The starting design is a nanobody set against a putative Se/S carrier protein-like domain-containing protein from the Terrabacteria group.

Target: MLRKKKPAFIIAFDATTQAMATDKLCAKNGLPGRLIPVPREITAGCGFAWKSAPEDKTILIEALTKEGIEWASTHILEI

Starting nanobody: DVQLQASGGGSVQAGGSLRLSCVASQNILNLDTIGWYRQVPGSQRERVALISPSTIIYAGSVEGRFTISRDNAKNSIYLQMNNLKPEDSAVYYCRAFRNRWYWGQGTQVTVSS

This is the structural model for those sequences.
């Protein structure tokens, strides 16, 4: 059975280093999500974005803030 | 969407103190992060301090001397700058995040020897 699209939380980045740092941080700390190719709806400096669930926004933003990782924008998209 | 107005800059002697204020046009509790950046002419803006609901971070060069705080009733954040040094001289900007980043106008801080 094919799964229907559902809302996703997306973090877009200005640079690949930001995306890679996010991936390492999340792996180290067991944080949700994964890198995806940036959705075409989003204009970003980096070709990768972080994808997670909408309920993960607060924990992810707090973690990036605490680590000092900068990001470009966030979005809720159905993908 | 988010308008930010910074104030409180000025001139002080080294070792002095200043307090910067930034007023947001919307409820500050609706912002994911808010804080202060600074820029010396010819350089990129650098992060000074950020505050979020559960996190405060400082640049290493200001830690222990600067304190960020918020007053939710006034939709404001503050930067208390103590033991100021000439290298703290810069234009200070308030910056906030809600889906995207917003910048306020700068306020000049000048610290003389």
């Amino acid at each position: 059975m094919l799964r229907k699209k559902k809302p996703a939380f997306i973090i877009a980045f200005d640079a690949t280093t930001q995306a890679m740092a996010t991936d390492k941080l999340c792996a180290k700390n067991g944080l949700p999500g994964r890198l995806i190719p940036v959705p075409r709806e989003i204009t970003a400096g980096c070709g990768f974005a972080w994808k997670s669930a909408p309920e993960d926004k607060t924990i992810l933003i707090e973690a990036l803030t605490k680590e000092g990782i900068e990001w470009a924008s966030t979005h809720i998209l159905e993908i | 969407d988010v308008q930010l107005q910074a104030s409180g800059g000025g001139s002080v002697q080294a070792g002095g103190s200043l307090r910067l204020s930034c007023v947001a046009s919307q409820n500050i509790l609706n912002l994911d992060t808010i804080g202060w950046y600074r820029q010396v002419p010819g350089s990129q803006r650098e992060r000074v301090a950020l505050i979020s609901p559960s996190t405060i971070i400082y640049a290493g060069s200001v830690e222990g001397r600067f304190t960020i705080s918020r007053d939710n009733a006034k939709n404001s954040i503050y930067l208390q700058m103590n033991n100021l040094k000439p290298e703290d001289s810069a234009v200070y900007y308030c910056r906030a995040f809600r889906n995207r980043w917003y910048w306020g106008q700068g306020t000049q801080v000048t610290v003389s020897s």

Residues are numbered sequentially along each chain, not by an antibody scheme. All structures and binding outcomes here are computed, and none is measured.

The binder's CDR1 and CDR2 lie against a target helix that carries Lys57, Glu62, Thr65 and Lys66. Its CDR3 reaches the target's Trp71 and the strand from Ala72 to Thr74, while framework residues Tyr37 and Arg47 meet the target loop at Glu70. Each variant is made from the best design so far and compared with it.

How would you characterise the impact of W101Y on the bound state? The binder's Trp101, in CDR3, hydrogen-bonds to the backbone of target Trp71 and rests against Trp71 and Ala72.

Prediction: The bound state is destabilised. Tyrosine keeps these contacts, though binder Thr55 loses its packing on target Thr65. The smaller ring may cover the patch less fully.

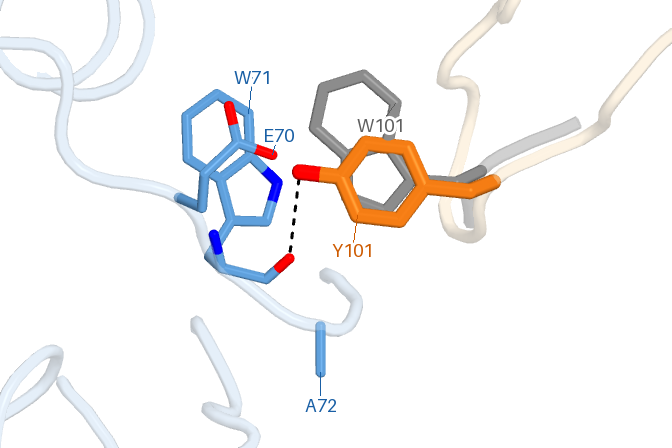
W101Y beside target Glu70, Trp71 and Ala72, with the old side chain in gray, the new one in orange and target residues in blue. Dashes in these pictures mark polar contacts in a single prediction; the description keeps to bonds found in a majority of the models.

Should D32A be considered a gain-of-binding variant? Asp32, in CDR1, forms a salt bridge with the target's Lys57.

Prediction: No, it loses a great deal of binding. No reliable pose emerges. Alanine cannot pair with lysine, which suggests that this charge pair helps anchor the binder.

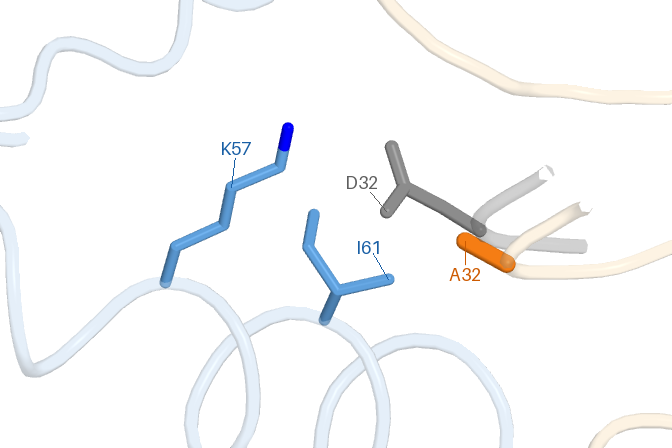
D32A with target Lys57 and Ile61.

Does the D32W + P53K + N99L variant still hold onto the target as well as before? Asp32 pairs with target Lys57, Pro53 in CDR2 grazes Glu62, and Asn99 in CDR3 makes a backbone-to-backbone hydrogen bond with Thr74.

Prediction: No, it holds on far less well. Its placement becomes uncertain. Losing the Asp32 charge could be enough, as with alanine, but the three edits cannot be separated.

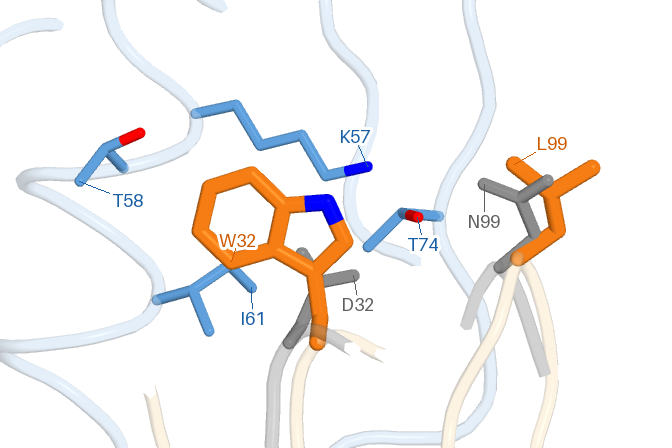
N99L and D32W with target Lys57, Thr58, Ile61 and Thr74.

Can you describe the binding consequence of F97L? Phe97, in CDR3, lies against target Trp71, Ser73 and Thr74.

Prediction: Decline. The drop is large and leaves no trustworthy pose. Leucine is also hydrophobic, so the site probably needs the breadth and flatness of a ring.

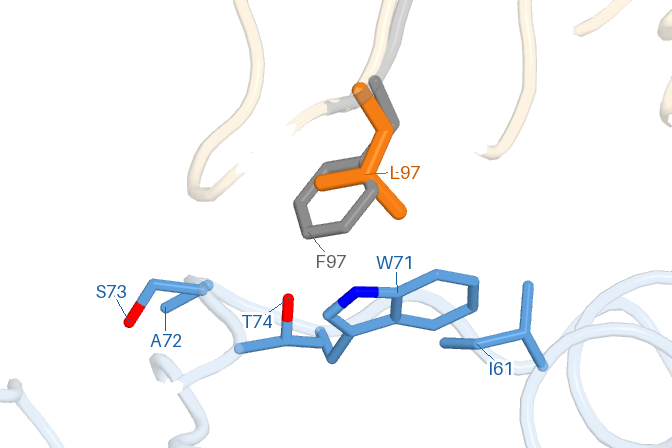
F97L with target Ile61, Trp71, Ala72, Ser73 and Thr74.

Suppose S54Y were introduced: what would happen to binding? Ser54, in CDR2, hydrogen-bonds to target Glu62 through both backbone and side chain.

Prediction: It would likely improve. Tyrosine keeps the backbone bond and trades the side-chain bond for packing on Thr58 and Glu62. Covering more of the helix seems to repay that trade, and S54Y is carried forward.

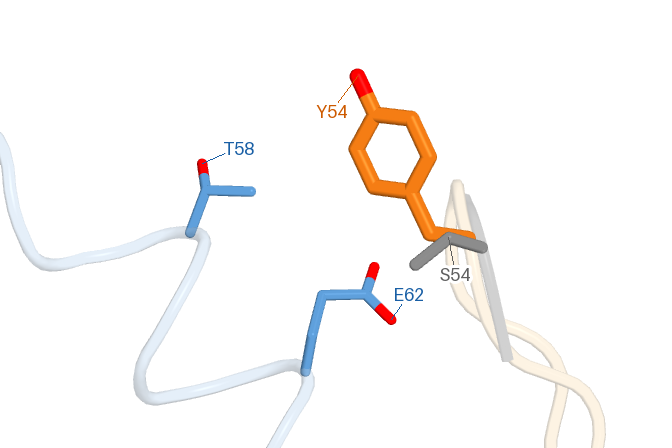
S54Y with target Thr58 and Glu62.

What impact does N99G have on the bound state? The binder's Asn99 bonds to target Thr74, backbone to backbone.

Prediction: The bound state is essentially unaltered. Glycine makes the same bond, which needs no side chain, and binder Thr33 picks up a contact with target Trp71. With no clear gain, Asn99 stays.

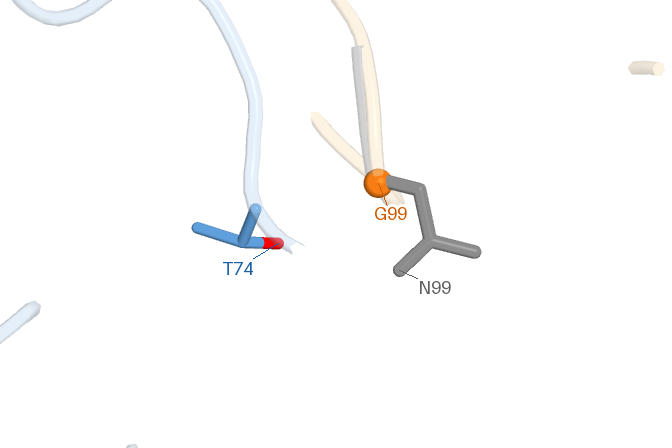
N99G with target Thr74.

Is S52T + F97M + R98L a gain-of-binding variant? Ser52, in CDR2, hydrogen-bonds to target Glu62. In CDR3, Phe97 covers target Trp71, Ser73 and Thr74, while Arg98 has no lasting contact.

Prediction: No, it loses binding heavily. The complex cannot be modelled with confidence. Removal of the Phe97 ring is a plausible cause, given the leucine result, though no edit is isolated here.

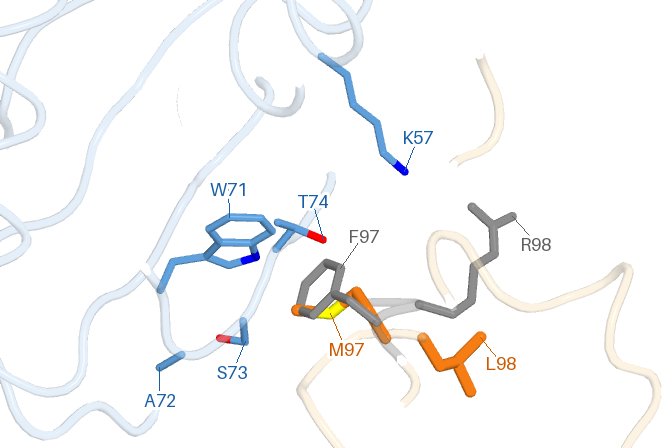
F97M and R98L with target Lys57, Trp71, Ala72, Ser73 and Thr74.

Does the P53L variant hold onto the target as well as before? The binder's Pro53 only brushes target Glu62.

Prediction: Yes, and even better. Leu53 makes a backbone hydrogen bond to Glu62, and binder Thr33 settles against target Trp71. Proline has no backbone NH to donate, so supplying one probably explains the gain. P53L joins S54Y in the best design so far.

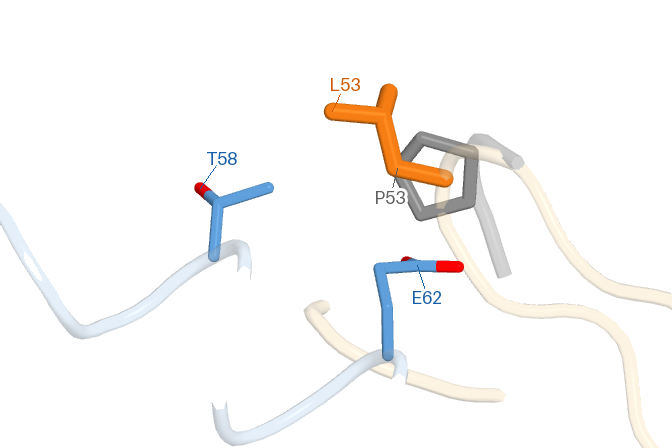
P53L with target Thr58 and Glu62.

What is the binding consequence of R95G + F97Y + N99F? All three sit in CDR3: Arg95 forms a salt bridge with target Glu70, Phe97 rests on Trp71 and the adjoining strand, and Asn99 bonds to the Thr74 backbone.

Prediction: Decline. It is steep, with no dependable pose. Glycine removes a charge pair and much bulk, but the two aromatic replacements may also contribute.

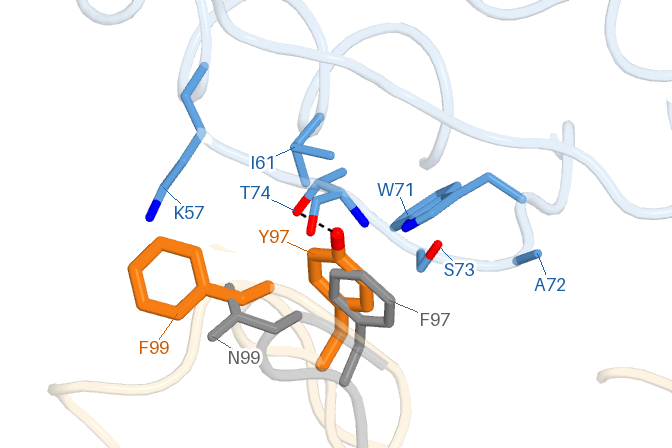
F97Y and N99F with target Lys57, Ile61, Trp71, Ala72, Ser73 and Thr74.

Suppose L29S + Y54F + F97H were introduced: how would binding respond? Leu29, in CDR1, has no steady target contact. Tyr54 lies on target Thr58 and Glu62, bonding to the latter through its backbone, and Phe97 meets Trp71, Ser73 and Thr74.

Prediction: It would probably weaken. Ser29 stays off the target, and Phe54 keeps Glu62 but loses Thr58. His97 hydrogen-bonds to Trp71 and packs on Trp71 and Thr74, but not Ser73. Binder Thr33 and Ile57 also lose their packing on target Trp71 and Thr65, respectively. Histidine's flat ring may help preserve the pose, while thinner packing overall could explain the decline.

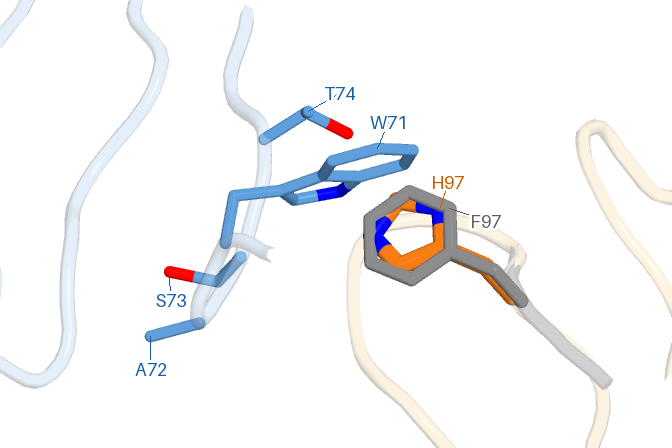
F97H with target Trp71, Ala72, Ser73 and Thr74.

How would you characterise the impact of N99G now that Leu53 is present? Asn99 still makes its backbone bond to target Thr74.

Prediction: The bound state is about as stable as before. Glycine again preserves the bond, supporting the idea that the main chain does the work here. The edit is not kept.

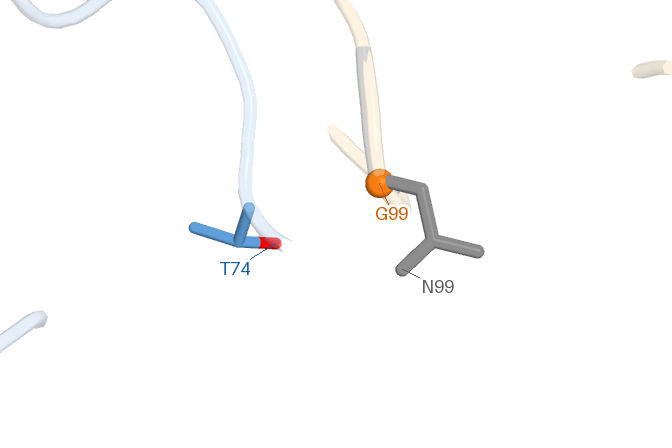
N99G next to target Thr74.

Should R95E be considered a gain-of-binding variant? The binder's Arg95 pairs with target Glu70.

Prediction: No, binding falls sharply. No convincing pose is found. The edit puts a negative charge opposite another, so repulsion probably compounds the loss of the salt bridge.

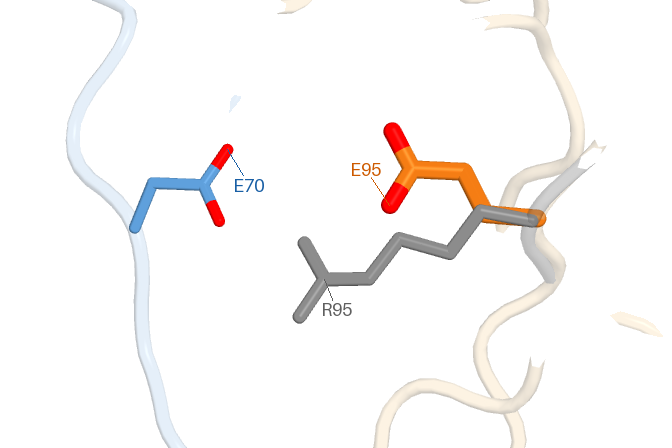
R95E, laid onto the earlier design's pose, with target Glu70.

Does the S52E variant keep its hold on the target? The hydroxyl of binder Ser52 hydrogen-bonds to target Glu62.

Prediction: No, it holds on much less well. The binder has no well-defined placement. Glutamate replaces a small hydrogen-bond donor with a longer acid, which likely crowds the site and repels Glu62.

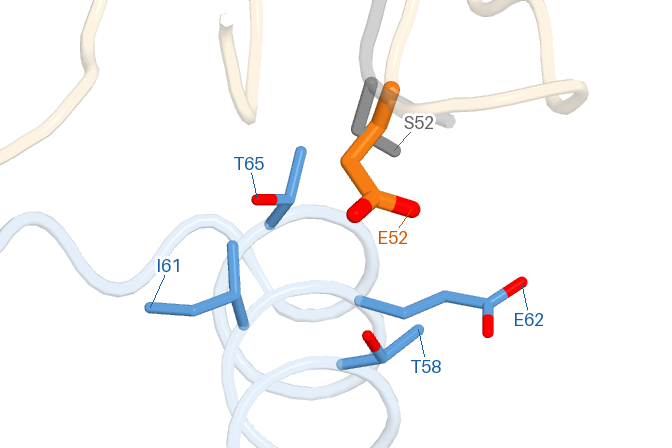
S52E with target Thr58, Ile61, Glu62 and Thr65.

Which word describes the binding consequence of Y54N? Tyr54 covers target Thr58 and Glu62 and makes a backbone bond to Glu62.

Prediction: Decline. It is a large one, and Asn54 retains only the backbone bond. Binder Arg47 leaves target Gly68 and Glu70 for the Thr65 backbone, binder Ser52 bonds to Thr65, and Leu53 touches Thr58. These new contacts apparently cannot make up for the missing ring.

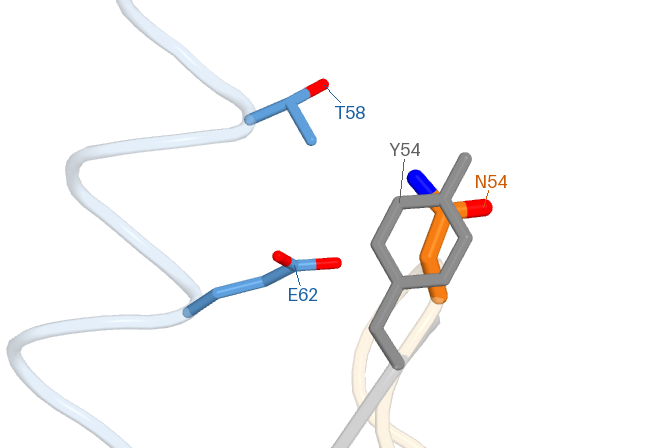
Y54N with target Thr58 and Glu62.

Suppose L53R were introduced: what would happen to binding? Leu53 engages target Glu62 through a backbone hydrogen bond.

Prediction: Probably little change at all. Arginine keeps that bond and adds no salt bridge. That such different side chains perform alike suggests the backbone NH is what counts. Leu53 remains.

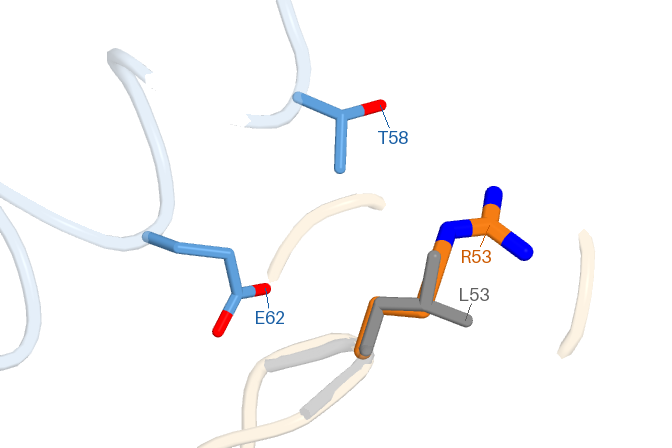
L53R with target Thr58 and Glu62.

What impact does T55H have on the bound state? Thr55, in CDR2, bonds to target Glu62 through backbone and side chain, and leans on Lys66.

Prediction: The bound state is largely unaltered. Histidine retains a side-chain bond to Glu62 and the Lys66 packing, but lacks the backbone bond. The contacts do not show why that loss costs so little. Thr55 stays.

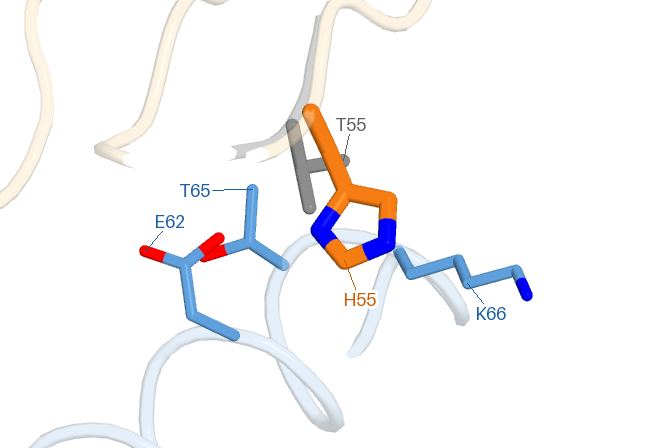
T55H with target Glu62, Thr65 and Lys66.

Is T33A + S52T + I57V a gain-of-binding variant? Thr33, in CDR1, touches target Trp71. In CDR2, Ser52 bonds to target Glu62 and Ile57 rests on Thr65.

Prediction: Yes, it gains binding, and all three edits are kept. Ala33 makes no steady contact, Thr52 keeps the Glu62 bond while adding packing on Thr65, and Val57 still meets Thr65. Binder Asp32 now also touches target Ile61. Binder Arg47 again trades Gly68 and Glu70 for the Thr65 backbone, so that shift alone is unlikely to explain the Y54N result. Two smaller side chains and an added methyl may fit the helix more snugly, but no single edit can take the credit.

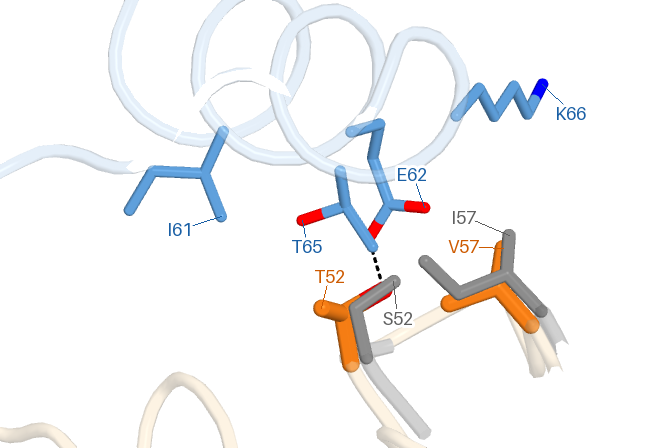
S52T and I57V with target Ile61, Glu62, Thr65 and Lys66.

This variant is the best overall, carrying T33A + S52T + P53L + S54Y + I57V. Its interface is modelled with confidence, and it is predicted to bind far better than the starting design.

Final nanobody: DVQLQASGGGSVQAGGSLRLSCVASQNILNLDAIGWYRQVPGSQRERVALITLYTIVYAGSVEGRFTISRDNAKNSIYLQMNNLKPEDSAVYYCRAFRNRWYWGQGTQVTVSS

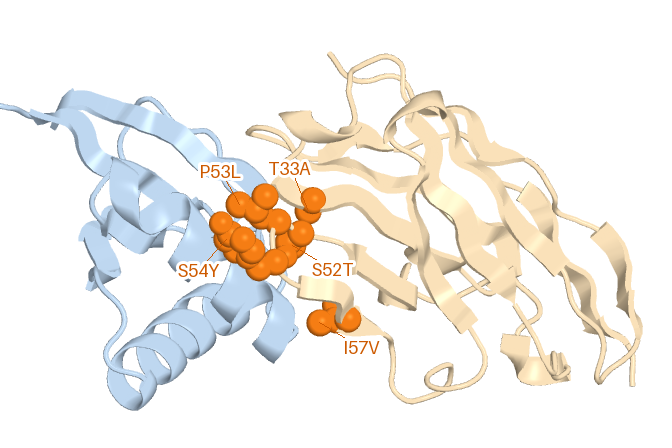
The whole final complex, with the target in pale blue, the binder in pale orange and side chains that differ from the start as orange spheres.

Against this target, the predictions favor complementary charges: aspartate at binder position 32 facing target Lys57, and arginine at 95 facing Glu70. They also favor broad aromatic side chains, with Phe97 and Trp101 around target Trp71 and the adjoining strand, and Tyr54 over Thr58 and Glu62.

Target Glu62 is best served in these models by a cluster of CDR2 hydrogen-bond donors: a small hydroxyl-bearing residue at 52, a free backbone NH at 53, and threonine or histidine at 55. Valine or isoleucine at 57 covers target Thr65. Positions 53 and 99 act mainly through their backbones and appear to allow some choice of side chain.

The predictions argue against acids facing the target's Glu62 or Glu70, proline at binder position 53, breaking either charge pair, and shrinking or removing the rings at 54, 97 and 101.